Client: A lysine on a loop, just ahead of an acid-rich helix, marks the site on my target, a phage tail assembly protein from Veillonella.

The target sequence is: METIKLVKPIMINDKEVSELHFDFNKLTSADFFDLEQESRMLGEITPNIVWGAKYRAMVAVKACKEKIKFEDIRDLMTFKDVAKITEAAANFLQFLD

My starting antibody Fv is: VH: QVQLQQSGAELVKPGASVKISCKASGYTFKSGIFNWVKQRPGKGLEWIGQIDLYDGDTNYNGKFKGKATLTADKSSSTAYMQFSSLTSEDSAVYFCARGPEFDYGLLLYWGQGTTLTVSS VL: DIQMTQTTSSLSASLGDRVSISCRASQDIRKSLNWYQQKPDGTVKLLIHYASDLLSGVPSRFSGSGFGTDYSLTITNLEQEDIATYFCQQDNSDPLTFGAGTKLEIK

The two are predicted to dock like this:
């Protein structure tokens, strides 16, 4: 479980949220492929999917305990918070031994 | 491809109960969020509520709280909506719909609809 | 609850025309607006999410715009297959709410 403190709190469904909690270990091999399909539908074009920015954001959304959406990441968060969140997803994807 | 197959049309009497099913295929059905939508002719679309298959959490539109009950069965990849104490106002087409993982409000995949007719 | 208003209930146009369908929210929904197409046979399809983001596989003659409370769906070069009812829907706040729909007919 990984905790990311937001530089700027955000409003999700009328609640102020200042921390996000991620459990990447709940993700399955089927999620790898299902999230690829969904990211492509949202315009992810990167040939090697594990490098895709939208894909990484969606991996983070799936792993997040708070009920966030991809658009919360894209439009409500600071650049630095997006970088932290997508980096956490990237680290999970890159170290899946 | 993701497909949502709903149970067939129902003709029931006032006061009865009915259970409508929505079976998912072509997608991992372990943590999806299923939404239910009511459509009466000329009335547009009304969101009934949603169920998170992962933990069974439900979220209802207050207008349908106490009227509809949402459940799910992971082993059969099937979501259910049950109505009780049916009236003619419940006659409608009912859709199940599913979005991308953890996108509560985006209804990406739709079932074919189930027509419910409540008639004496 | 956020009310979604589509003031035009039906719209008649010719093949090849350009049409716009309006949708107004009762409060700021921060572009959290989706557009759906319901064909005469009852099938429903998502076209646009987040006000302007076209879903993969949807023809480029469809476009969305807007922010705040005012949104629109534009269809150019109308084709016969575009005969449908178009609904807007907000996902900014629970409960999710839809507009009443705009039926498009080709004359």

Consultant: That is Lys69. I number each chain sequentially and label antibody residues VH or VL; unlabelled residues are the target's. All structures and binding changes here are computed predictions, not observations.

Client: What does VL Y50P do in CDR-L2?

Consultant: It is expected to hurt. VL Tyr50 lies against Glu71, Arg74 and Asp75, hydrogen-bonding to Asp75. Proline offers neither that reach nor a hydroxyl, and the mutant has no reliable pose.

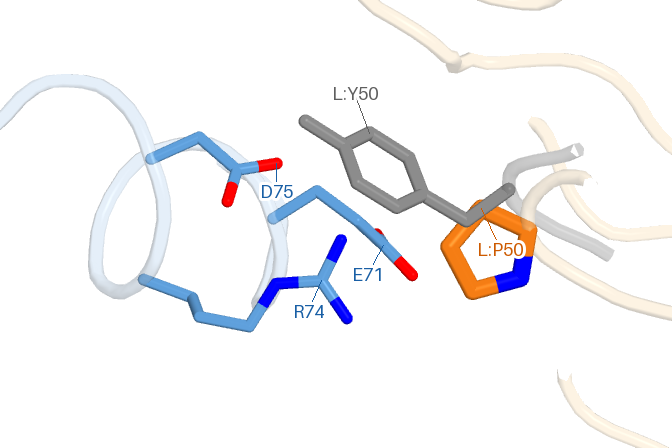
VL Y50P beside Glu71, Arg74 and Asp75, with the old side chain gray, the new one orange and target residues blue. Throughout, dashed lines are the polar contacts of just the one model drawn; the text follows the consensus of the predictions, so the two can differ.

Client: And VL S32N, in CDR-L1?

Consultant: Predicted affinity is essentially unchanged. Serine only grazes Lys69, while asparagine hydrogen-bonds to it. However, VL Asp53 now approaches the like-charged Glu71, possibly offsetting the gain.

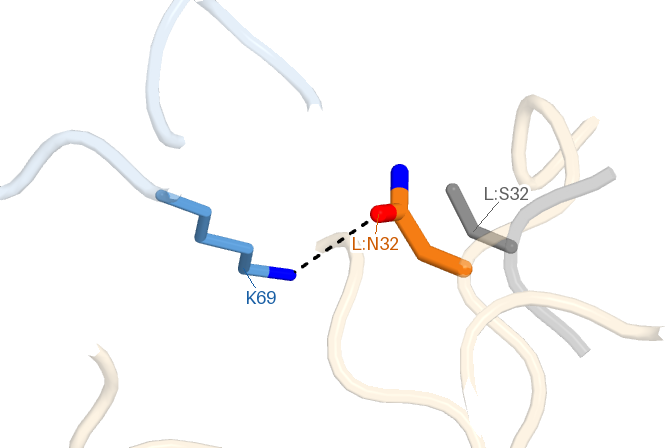
VL S32N near Lys69.

Client: How about VH T28H, in CDR-H1?

Consultant: The calculation is indifferent. Threonine rests on Ala30 and hydrogen-bonds to Asp34, whereas histidine merely brushes Asp34, so those contacts seem dispensable.

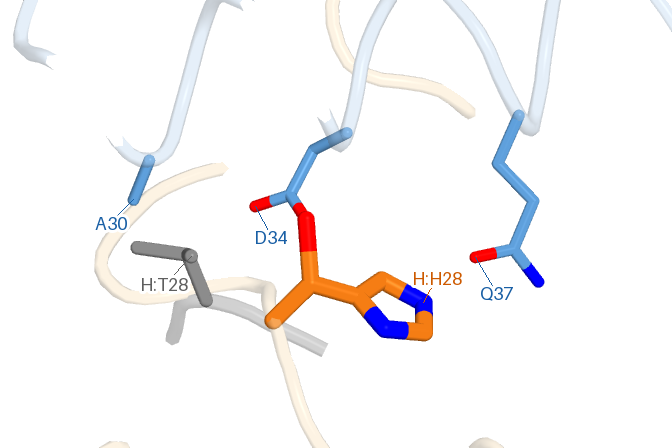
VH T28H with Ala30, Asp34 and Gln37.

Client: What of VL D94G, in CDR-L3?

Consultant: Predicted affinity is lower. Aspartate hydrogen-bonds to Asn13, and with glycine no dependable pose emerges. Removing the side chain may make the loop too flexible.

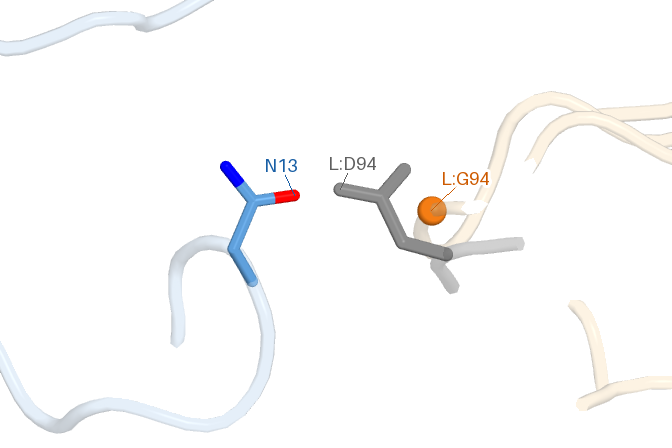
VL D94G near Asn13.

Client: And VH L108G, in CDR-H3?

Consultant: It comes out about even. Leucine's packing against Met41 disappears, but VH Phe102 gains a backbone hydrogen bond with Phe70 and VH Tyr54 meets Lys26, which may compensate.

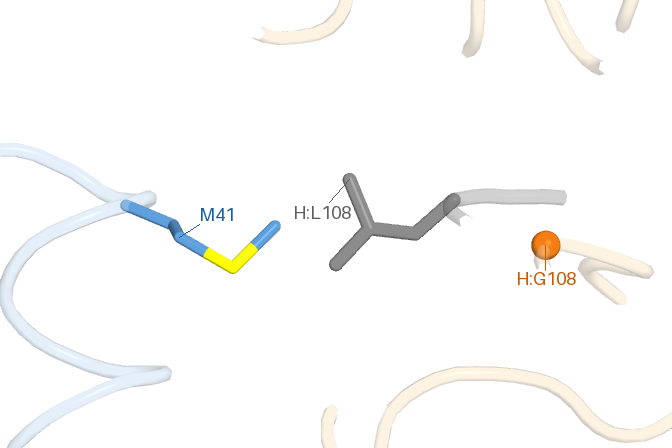
VH L108G near Met41.

Client: What about VL S56H, in CDR-L2?

Consultant: No real change is expected. Histidine keeps serine's contact with Met41 and adds a hydrogen bond between their backbones, to no evident benefit. The starting design is still the baseline.

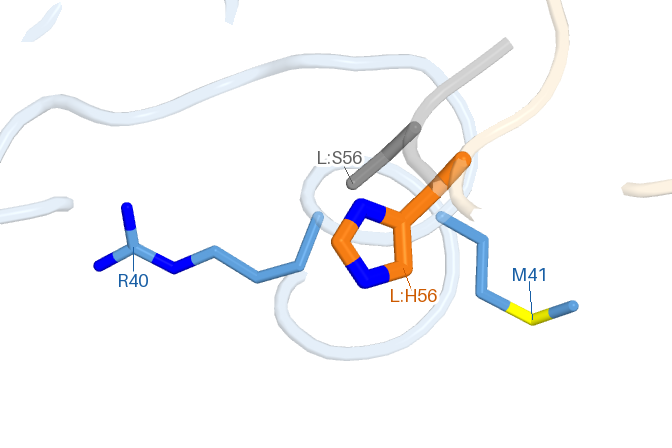
VL S56H with Arg40 and Met41.

Client: How does VH F102L fare, in CDR-H3?

Consultant: The calculation disfavors it. Phenylalanine sits against Val61, and the leucine mutant cannot be placed with confidence. Both are hydrophobic, so the ring's size or flat shape probably matters.

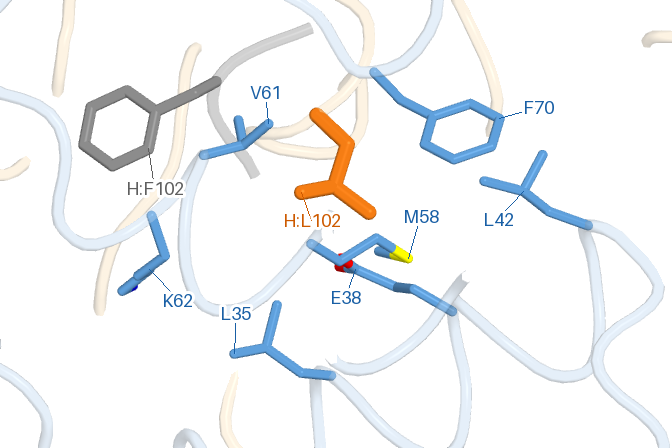
VH F102L laid onto the earlier design's pose, among Leu35, Glu38, Leu42, Met58, Val61, Lys62 and Phe70.

Client: And VL D91K, in CDR-L3?

Consultant: That is expected to hurt. VL Asp91 holds Lys69 through a salt bridge and a backbone hydrogen bond. Lysine would set positive against positive, a plausible reason why its pose is uncertain.

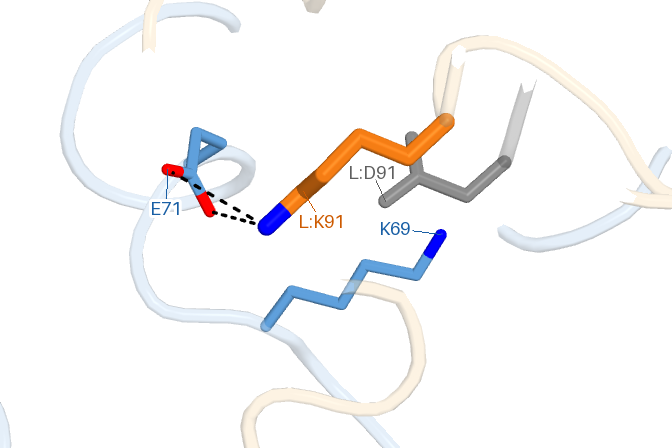
VL D91K with Lys69 and Glu71.

Client: What happens with VH P100S, in CDR-H3?

Consultant: Predicted affinity is much higher, and this mutant becomes the baseline. Proline only presses against Glu38, while serine hydrogen-bonds to it. VH Glu101 now also packs against Glu38, and VH Phe102 trades its Val61 contact for a backbone bond with Phe70. Removing proline's constraint may let the loop settle better.

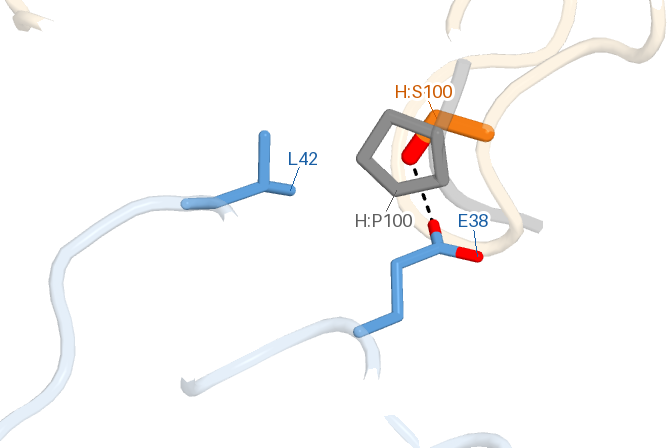
VH P100S with Glu38 and Leu42.

Client: And VH Y109W, further along that loop?

Consultant: It is disfavored by the calculation. Either ring contacts Met41, but the mutant loses a salt bridge the baseline makes between VH Asp103 and Lys69. The bulkier indole may nudge the loop aside.

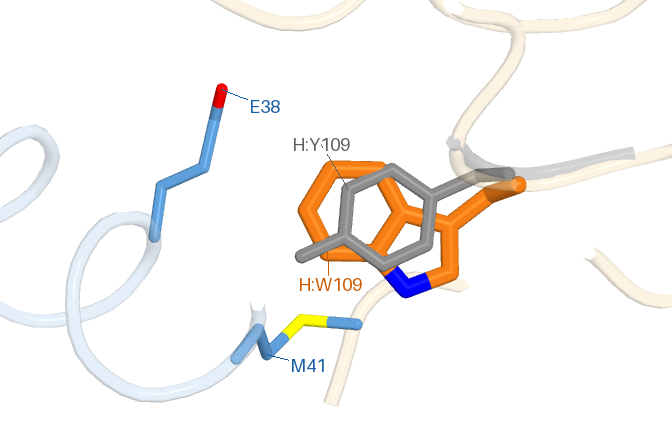
VH Y109W with Glu38 and Met41.

Client: What about VH S31R + VH Y104P, in CDR-H1 and CDR-H3?

Consultant: The pair is expected to hurt badly. VH Ser31 hydrogen-bonds to Asp31 and Lys62, whereas arginine loses those bonds and brings positive charge near Lys62. VH Tyr104 bonds to the Val61 backbone and leans on Lys67, while proline makes no lasting contact. Either substitution could be responsible, or both.

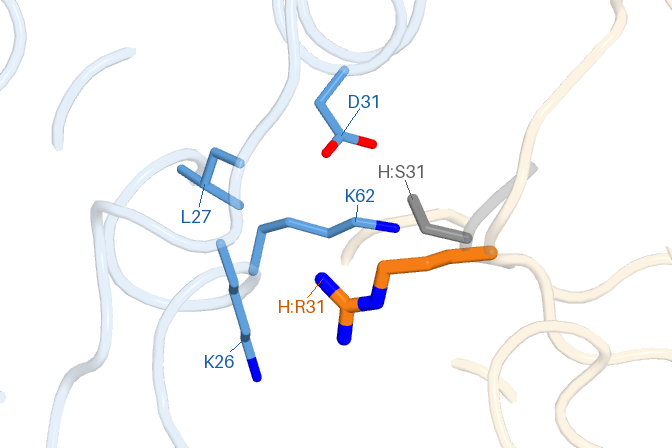
VH S31R with Lys26, Leu27, Asp31 and Lys62.

Client: And VL S32Y, in CDR-L1?

Consultant: The calculation favors it, so it joins VH Ser100 in the baseline. Serine by now hydrogen-bonds to Lys69. Tyrosine instead lies across Lys69 and Glu71 and hydrogen-bonds to the side chain and backbone of Asp72. That reach probably explains why it succeeds where asparagine is neutral, even though the VH Asp103 salt bridge is lost.

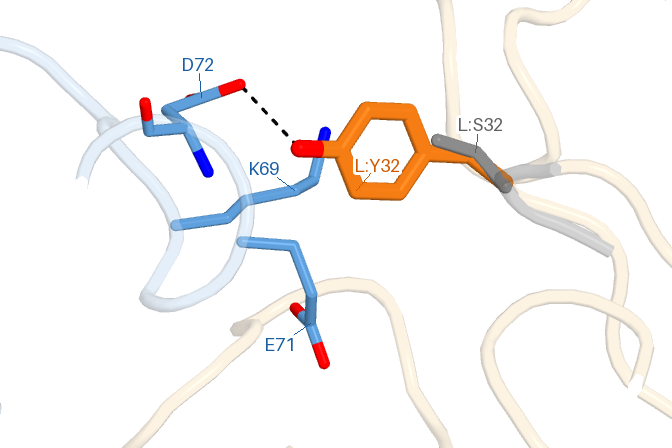
VL S32Y with Lys69, Glu71 and Asp72.

Client: How about VH Y27L + VL D94N, in CDR-H1 and CDR-L3?

Consultant: Predicted affinity stays about level, and neither is kept. VH Tyr27 rests on Phe33, while leucine just skims Asp34. At VL 94, asparagine retains only the backbone bond to Asn13. New contacts, including VL Ser93 against Asn13, may balance these losses.

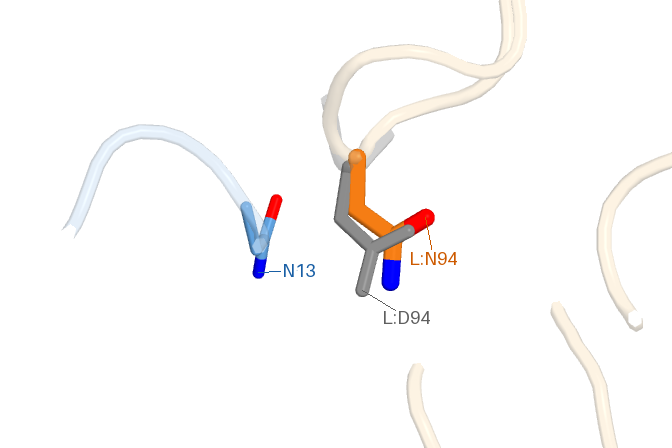
VL D94N near Asn13.

Client: And VH S100D, in CDR-H3?

Consultant: Predicted affinity is far lower. Serine now hardly touches Glu38, but aspartate pushes a negative charge against it. VH Glu101 loses its packing there and VH Phe102 its bond with Phe70, suggesting that repulsion displaces the loop.

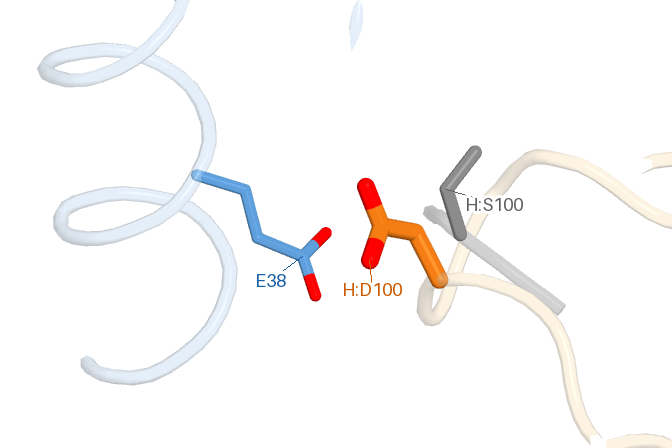
VH S100D near Glu38.

Client: What of VH S100A + VL D94Y?

Consultant: Together they are expected to help, and both enter the baseline. Alanine, like serine, only grazes Glu38, and tyrosine keeps just the backbone bond to Asn13. Elsewhere, the VH Phe102 backbone bonds to Glu38, and VH Arg98 is no longer close to the like-charged Lys62. Neither substitution can be credited alone, but the serine hydroxyl appears unnecessary.

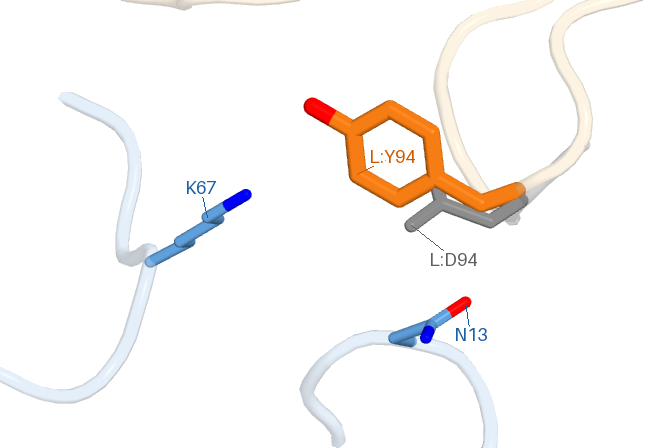
VL D94Y with Asn13 and Lys67.

Client: And VH D103K, in CDR-H3?

Consultant: It is disfavored. Aspartate touches Lys69 and sits near the like-charged Glu71. Lysine forms a salt bridge with Glu71, but it also lies against the positive Lys69, and VL Arg30 loses its salt bridge to Asp72. Those costs may outweigh the new pairing.

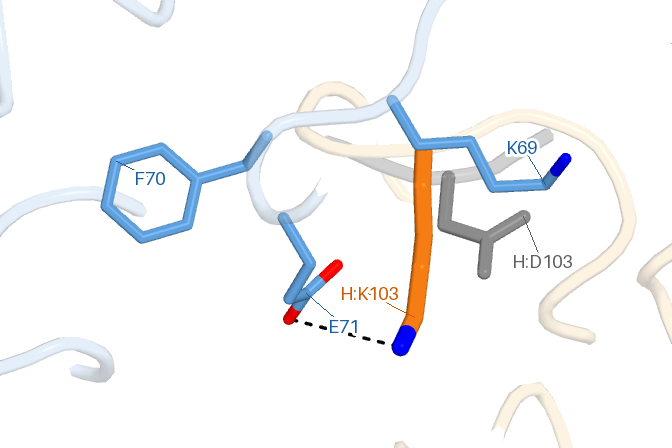
VH D103K with Lys69, Phe70 and Glu71.

Client: Which design comes out best overall?

Consultant: The one carrying VH P100A + VL S32Y + VL D94Y. Its predicted affinity is much higher than at the start, and its modelled interface is confident.

Its sequence is: VH: QVQLQQSGAELVKPGASVKISCKASGYTFKSGIFNWVKQRPGKGLEWIGQIDLYDGDTNYNGKFKGKATLTADKSSSTAYMQFSSLTSEDSAVYFCARGAEFDYGLLLYWGQGTTLTVSS VL: DIQMTQTTSSLSASLGDRVSISCRASQDIRKYLNWYQQKPDGTVKLLIHYASDLLSGVPSRFSGSGFGTDYSLTITNLEQEDIATYFCQQDNSYPLTFGAGTKLEIK

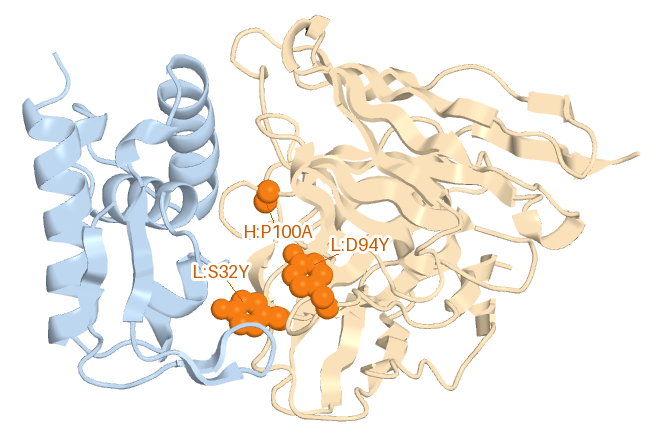
The final complex, with the target pale blue, the binder pale orange and side chains that differ from the start as orange spheres.

Client: So what does this target want from a binder?

Consultant: The predictions favor aromatic side chains at key spots: VH Phe102 against Glu38, Leu42 and Met58, VL Tyr50 against Glu71 and Asp75, and VL Tyr32 spanning Lys69 to Asp72. Near Lys69 they prefer aspartate to lysine at both VL 91 and VH 103. Beside Glu38, VH 100 does best small and uncharged. VL 94 meets Asn13 through its backbone and accepts several side chains, while VH 28, VH 108 and VL 56 tolerate the changes tried.

They argue against proline or aspartate at VH 100, proline at VL 50, glycine at VL 94, leucine at VH 102, tryptophan at VH 109, and VH Arg31 combined with VH Pro104. An added hydrogen bond or salt bridge is no guarantee of higher predicted affinity, so check what its neighbors give up.